# Substitutions in a nanobody against a bacterial DUF1877 family protein

Target sequence: MGIYCLFRPTKEEEAEKIRQNPDLTASLFYISPEIVRDDVYSIEKAWDNLHLLLTGEYTGIYCDNPGETPLEKAIMGGEEIGEALDYGPPRWLTPSEVVEILNVLSEISEKDLAKRVNDAFLAMTDLSYRNEKDVISYLTWAFTTMRDYYKLAADNAQGMLIMLS

Starting nanobody (VHH), numbered sequentially along the chain: QVQLVESGGGSVQAGGSLRLSCAASGYTDSISFMAWFRQAPGKGDERVAVIKTSSGITNYADSVKGRFTISQDNAKNTVYLQMNSLKPEDTALYYCASVSYKGGEWLKTNWGQGTQVTVSS

Folding the sequences together gives this model.
């Protein structure tokens, strides 16, 4: 049982709707309690270890230190918006922040990312029991998938909603 | 080079408490993280708790959440592990480690030799 990190490329006017009417928050992510909308994307449980890999920062369900750099914002940034659901409210990133984040994510190659997954990193995670190759595969998948979500949003001049589920 | 020396281990009855210390010396400015690990007889290593020294942000293994607390005294280059509500399953060699992180690179620095904790039922 784990917590998923969800991303929704979202237009500013749609984000404004949940700012003005927080009761609508869940409807931007779910069709029903068990079914996530087709325009909502996931990096599954990878979010906290990927954040640590990229930034050197630990985080938790209730982010006490969202960070200031675009790289730190990619998973744990944005202003809280709408209403809190099971693991807090969504966080909103503006279209300009999305572009800024995409730019820094694009500067990291998959090869560079894989090199970061070493014994020192693994010792600082809850993944130390897994072999290094499996961790590299999982975190590389999560990284490239998240970068693709940011590219999708940027290409459509959208912001991003991020929510732990 | 960084040297790590643990202290504070011993024997205690189940339900009791112990406080471990890990003193760092040498090139301590390079340290980004300090962590406590344990190795029970016949088992692999488990990371118990970690603290980022610059921010004080911590992370714990599920097996110890709510019972163990990692803390630091940066003036003394020392981290502590307060262990409360101890169980026989907590019996292990406890040791600390330091890790450097710089610009996206994870660099392992040093391991301590450990201090024994024994919890009897």
């Amino acid at each position: 049982m784990g917590i998923y990190c969800l991303f929704r490329p979202t237009k500013e006017e749609e984000a404004e709707k949940i700012r003005q009417n927080p009761d609508l928050t869940a409807s931007l992510f779910y069709i029903s309690p068990e079914i996530v909308r087709d325009d909502v994307y996931s990096i599954e449980k990878a979010w906290d270890n990927l954040h640590l890999l990229l930034t050197g920062e630990y985080t938790g369900i209730y982010c006490d230190n969202p960070g200031e750099t675009p790289l730190e914002k990619a998973i744990m940034g944005g202003e809280e918006i709408g209403e809190a659901l099971d693991y807090g409210p969504p966080r909103w990133l503006t279209p300009s922040e999305v572009v800024e984040i995409l730019n820094v994510l694009s500067e990291i190659s998959e090869k560079d990312l894989a090199k970061r997954v070493n014994d020192a990193f693994l010792a600082m995670t809850d993944l130390s029991y897994r072999n290094e190759k499996d961790v590299i595969s999982y975190l590389t998948w999560a990284f490239t998938t998240m970068r693709d979500y940011y590219k999708l949003a940027a290409d459509n001049a959208q912001g991003m909603l991020i929510m732990l589920s | 080079q960084v040297q790590l020396v643990e202290s504070g281990g011993g024997s205690v009855q189940a339900g009791g408490s112990l406080r471990l210390s890990c003193a760092a010396s040498g090139y301590t400015d390079s340290i980004s993280f300090m962590a406590w690990f344990r190795q029970a007889p016949g088992k692999g290593d488990e990371r118990v708790a970690v603290i980022k020294t610059s921010s004080g942000i911590t992370n714990y293994a599920d097996s110890v959440k709510g019972r163990f607390t990692i803390s630091q005294d940066n003036a003394k280059n020392t981290v502590y592990l307060q262990m409360n509500s101890l169980k026989p399953e907590d019996t292990a060699l406890y040791y600390c480690a330091s890790v450097s992180y710089k610009g996206g690179e994870w660099l392992k620095t040093n391991w301590g030799q450990g201090t024994q904790v024994t919890v009897s039922s």

All structures and binding effects described here are computed predictions, and none has been measured.

## Y101H

Predicted binding is essentially unchanged, so the starting sequence remains the working design. In CDR3, Y101 lies against target T55 and G56 and hydrogen-bonds to the backbone of target L54, while the smaller histidine keeps only the G56 contact. Hydrogen bonds from binder R47 to target M124 and from binder G104 to target R116 also disappear, apparently at little net cost.

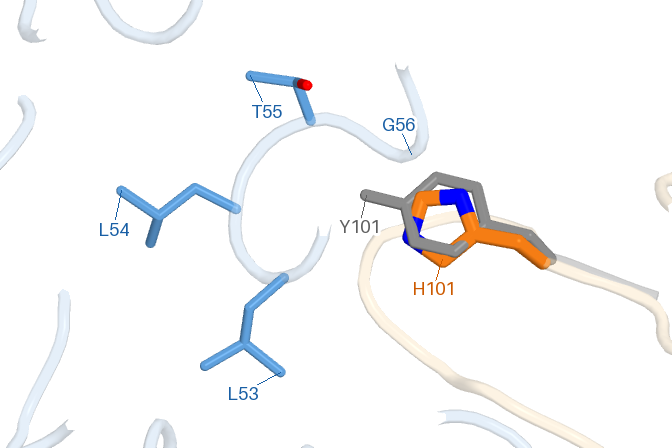
Y101H near target L54, T55 and G56, with the old side chain in gray, the new one in orange and target residues in blue. In every panel, a dashed line is a polar contact in that particular model; the text follows the consensus of the predictions, so the two can differ.

## L107T

This mutant scores above the starting sequence and becomes the working design. Leucine and threonine at this CDR3 position both merely graze target A120, and the backbone hydrogen bond from binder G104 to target R116 is lost. The contacts do not explain the gain, though a small polar residue may suit a spot where leucine buries little against the target.

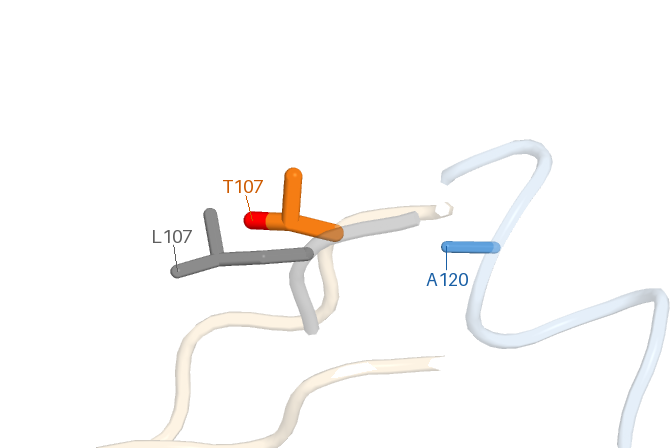
L107T beside target A120.

## A35R + V50L

Predicted binding is much weaker, and the pair is discarded. A35 in CDR1 normally touches target M124, and V50 in CDR2 rests against target Y58. The mutant cannot be placed reliably on the target, so its contacts are unknown. A long, charged arginine could be hard to fit beside the methionine, and leucine could crowd the tyrosine, but their effects cannot be separated.

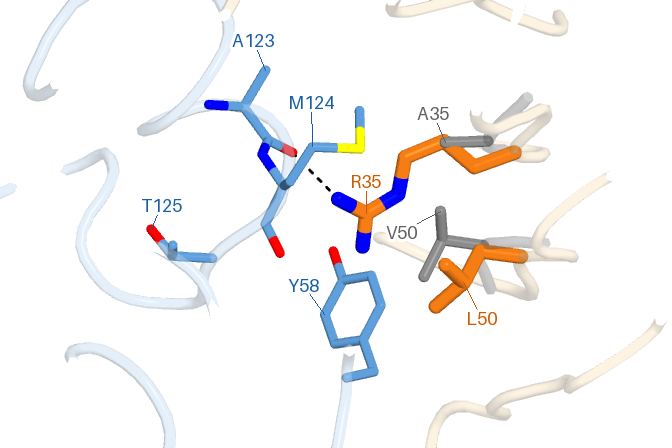
A35R + V50L with target Y58, A123, M124 and T125.

## G104I

The mutant scores below the working design and is dropped. G104 in CDR3 only brushes target R116, whereas isoleucine makes fuller contact with it. More contact is not automatically helpful: a large hydrophobic group may gain little beside a charged residue, and it may also restrict the loop.

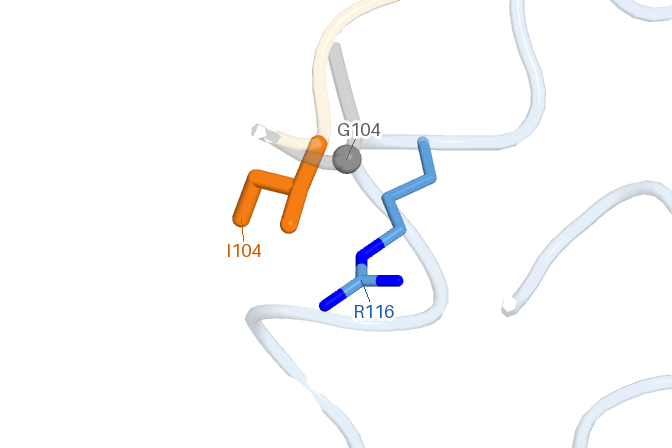
G104I beside target R116.

## Y101F

Here predicted binding is stronger, and F101 joins T107 in the working design. Both rings lie against target T55 and G56. The tyrosine's hydrogen bond to target L54 is already absent in the T107 background, so removing the hydroxyl plausibly sheds an unneeded polar group while preserving the packing.

There are changes nearby as well. Binder G104 regains its backbone hydrogen bond to target R116, and binder W106 gains one to the backbone of target L53. Binder K52 loses some packing with target E57 but keeps their salt bridge.

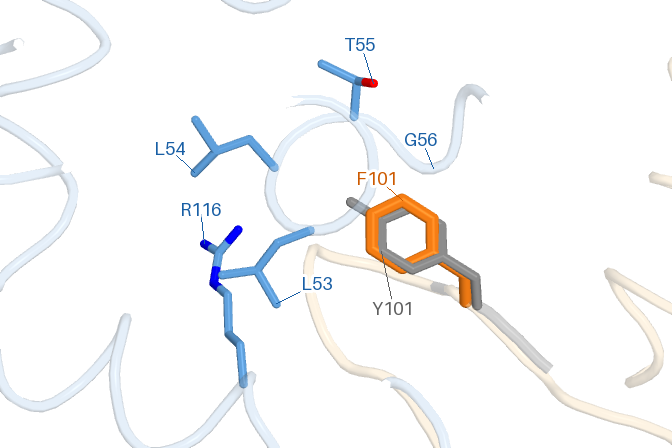
Y101F with target L53, L54, T55, G56 and R116.

## F33S

Predicted binding falls sharply, so F33 stays. This CDR1 ring spans target G56, Y58 and M124, linking a loop of the target to one of its helices. With serine, no dependable binding arrangement emerges. The likely reason is that a small polar side chain cannot replace the broad nonpolar surface covering the tyrosine and methionine.

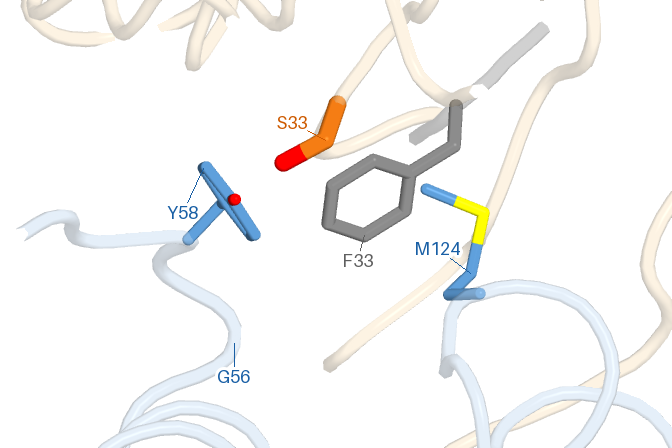
F33S facing target G56, Y58 and M124.

## K52V + G104Q

This pair scores far below the working design and is not kept. K52 in CDR2 forms a salt bridge with target E57 and a hydrogen bond to the backbone of target G56, while the backbone of binder G104 bonds to target R116. The mutant's placement is too uncertain to read new contacts. Valine can supply neither of the lysine's polar interactions, making it a reasonable suspect, but glutamine may contribute too.

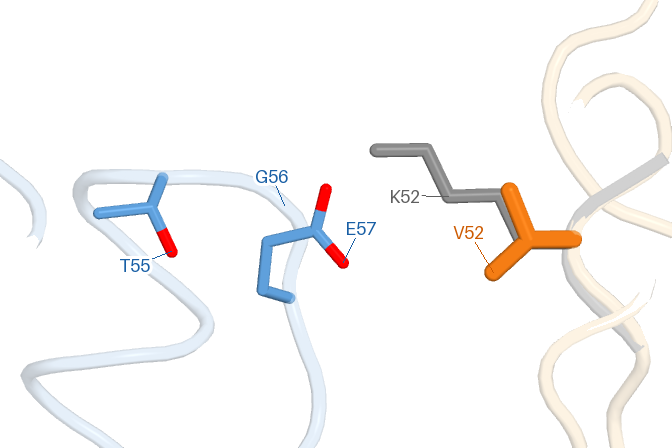
K52V near target T55, G56 and E57, with the mutant laid onto the earlier design's pose.

## V99N + F101Y

Predicted binding is again much weaker, with no trustworthy model of the complex, and both substitutions are dropped. In the working design, V99 in CDR3 sits against target A120 and M124, and F101 covers target T55 and G56. Asparagine would bring a polar amide to a nonpolar patch. Tyrosine at 101 is compatible with the earlier complexes, so suspicion falls mainly on V99N, although it is not tested alone.

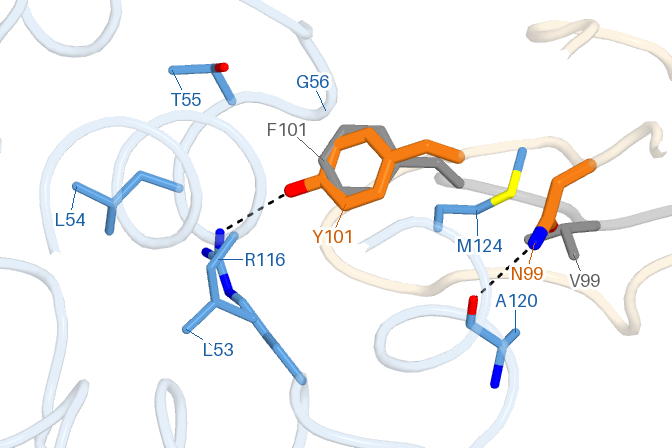
V99N + F101Y with target T55, G56, A120 and M124 among the surrounding residues.

## G104A

The mutant scores level with the working design, which keeps its glycine. The backbone hydrogen bond to target R116 gives way to a faint contact from alanine. This suggests that the bond contributes little and that the loop can accommodate a methyl group here.

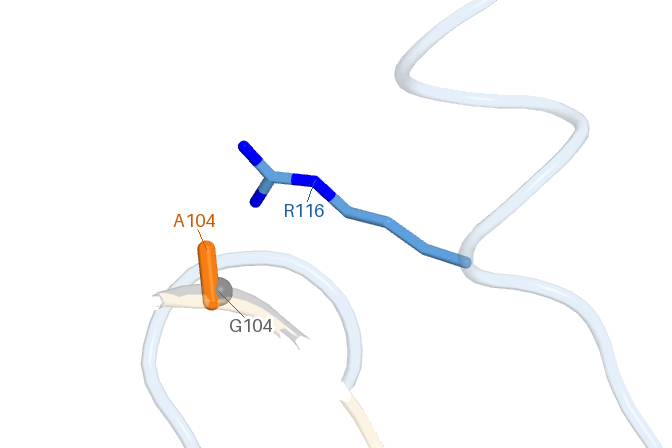
G104A beside target R116.

## K52L

On its own, this substitution makes predicted binding far weaker, so the lysine is retained. Leucine only skims target G56 and E57, losing both the backbone hydrogen bond and the salt bridge. Binder W106 also loses its packing against target L53. This acidic spot on the target loop appears to need a positively charged hydrogen-bond donor, which also fits the result for K52V + G104Q.

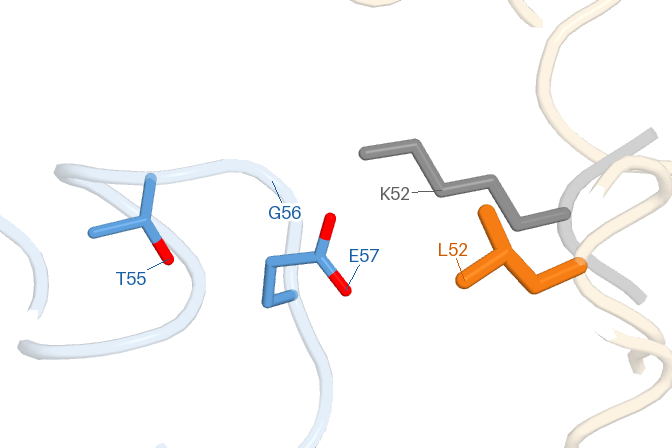
K52L facing target T55, G56 and E57.

## N59E + G104V

Predicted binding hardly moves, and neither substitution is carried forward. At binder position 59 in CDR2, glutamate leans on target Y58 as asparagine does. Valine at 104 trades the backbone hydrogen bond to target R116 for packing against it. Both seem tolerated, though opposing effects could cancel. The contacts do not explain why this pair is neutral when the similar isoleucine at 104 is unfavorable in an earlier background.

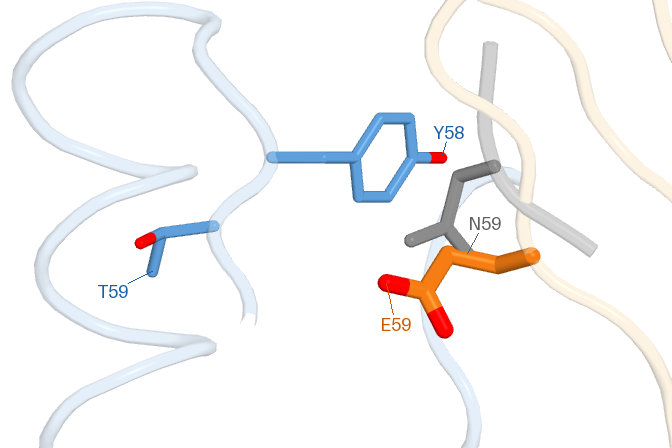
N59E beside target Y58 and T59.

## V50I

This mutant scores below the working design, so V50 stays. Valine contacts target Y58, and isoleucine keeps that contact while also reaching target M124. Despite the added reach, the extra carbon may crowd a closely fitted space. A size limit would be consistent with the result for A35R + V50L too.

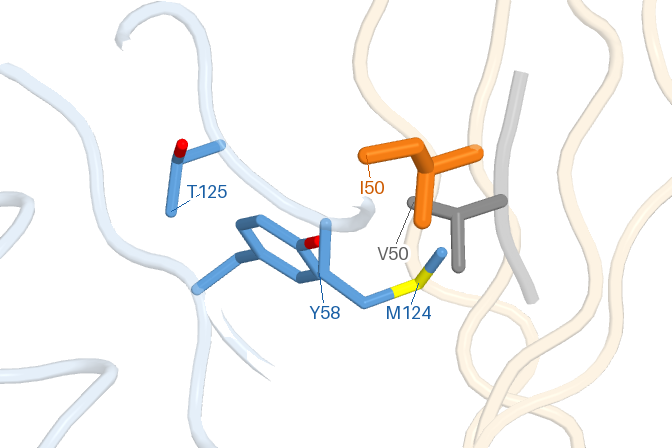
V50I with target Y58, M124 and T125.

## W106F + K108V

Predicted binding is much stronger, and both CDR3 substitutions enter the working design. W106 contacts target L52, L53, G56, A120, F121 and M124. Phenylalanine gives up G56 and L53, including the hydrogen bond to the L53 backbone, but keeps the other nonpolar contacts and the backbone hydrogen bond to target N118. At 108, a lysine that scarcely reaches target A120 becomes a valine that sits against it.

Elsewhere, binder V50 gains contact with target M124, and binder K52 packs against target E57 again. Binder F33 loses target G56, binder A35 loses target M124, and the bond from binder G104 to target R116 disappears. The smaller ring may settle better between the target's helices while valine extends the nonpolar contact, but this mutant alone cannot divide the credit.

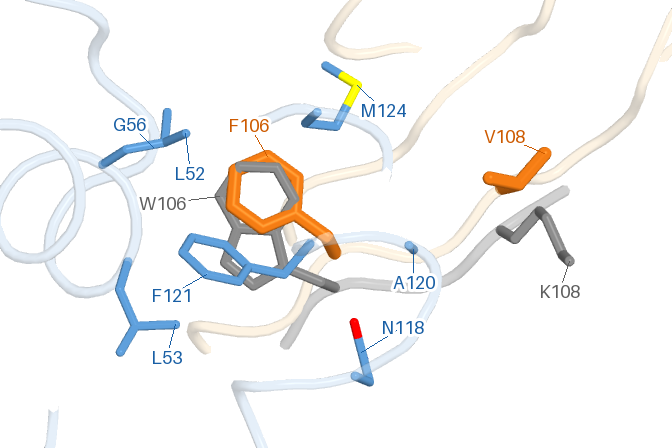
W106F + K108V with target L52, L53, G56, N118, A120, F121 and M124.

## F106W

Restoring tryptophan makes predicted binding weaker, so F106 is retained. The larger ring keeps phenylalanine's contacts and adds target G56, which binder F33 also regains, but the hydrogen bond to target L53 does not return. Because V108 stays in place, this comparison isolates a preference for phenylalanine in this background, perhaps through a better fit. The separate contribution of K108V remains untested.

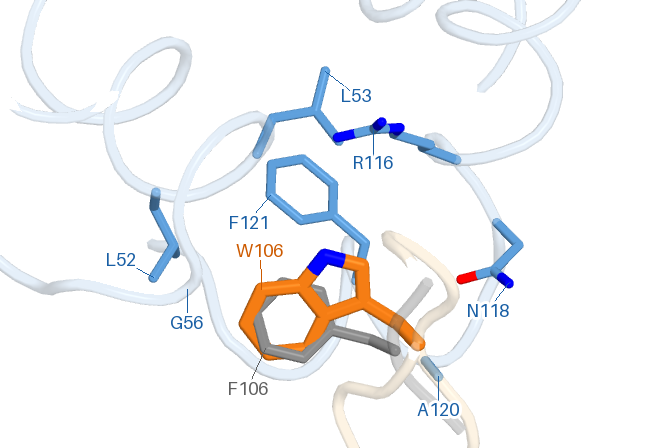
F106W with target L52, G56, N118, A120 and F121 among the surrounding residues.

## N59V

The mutant scores about the same as the working design, and N59 stays. Valine touches target Y58 just as asparagine does. Together with N59E + G104V, this suggests that the contact is fairly indifferent to side-chain polarity.

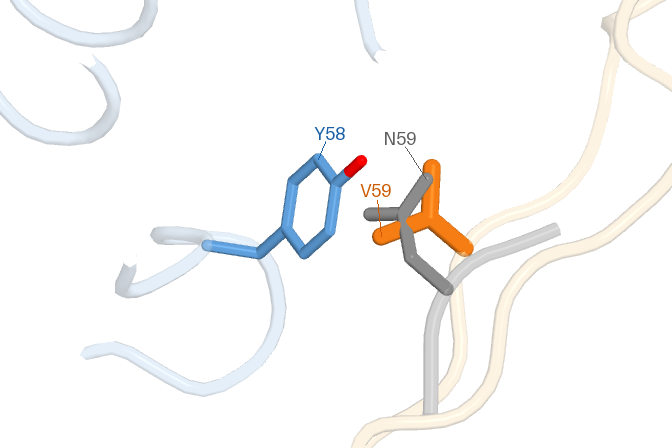
N59V beside target Y58.

## The resulting design and the target's preferences

The best design carries Y101F + W106F + L107T + K108V, all in CDR3. Its predicted binding is much stronger than that of the starting nanobody, and its interface is modelled with confidence.

Final sequence: QVQLVESGGGSVQAGGSLRLSCAASGYTDSISFMAWFRQAPGKGDERVAVIKTSSGITNYADSVKGRFTISQDNAKNTVYLQMNSLKPEDTALYYCASVSFKGGEFTVTNWGQGTQVTVSS

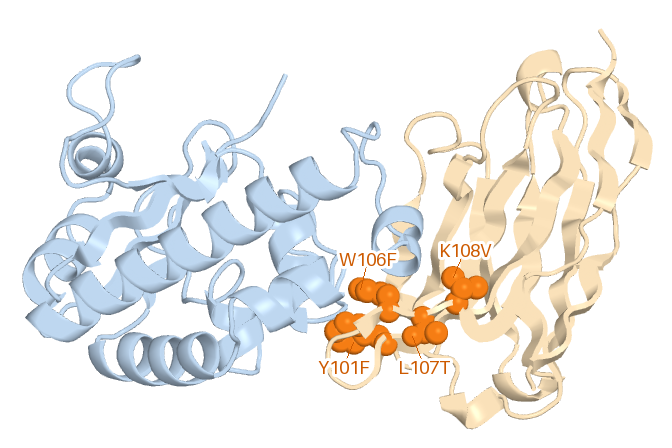
The whole final complex, with the target in pale blue, the binder in pale orange and the side chains that differ from the start as orange spheres.

The predictions favor well-fitted nonpolar side chains over the helical patch formed by target L52, A120, F121 and M124. Binder F106 covers this patch, where it is preferred to tryptophan, and its backbone bonds to target N118. Binder V99 and V108 adjoin it at target M124 and A120, respectively, while binder F33 and V50 bridge target M124 and Y58. The framework helps as well, with F37 against target A123 and R47 bonded to the backbone of target M124.

Along the neighboring stretch of the target, the predictions favor phenylalanine at binder 101 over target T55 and G56, and lysine at binder 52 for the salt bridge to target E57. Threonine is preferred to leucine at binder 107, which has little direct contact. Binder 59 is permissive, and no replacement tried at 104 brings a predicted gain over glycine.

The predictions argue against losing the ring at binder 33, making 52 hydrophobic, enlarging V50 or putting isoleucine at 104. A35R and V99N also warrant caution, although each appears only in a pair. Several mutants add contacts yet have weaker predicted binding, so matching size and chemistry seems to matter more than touching more of this target.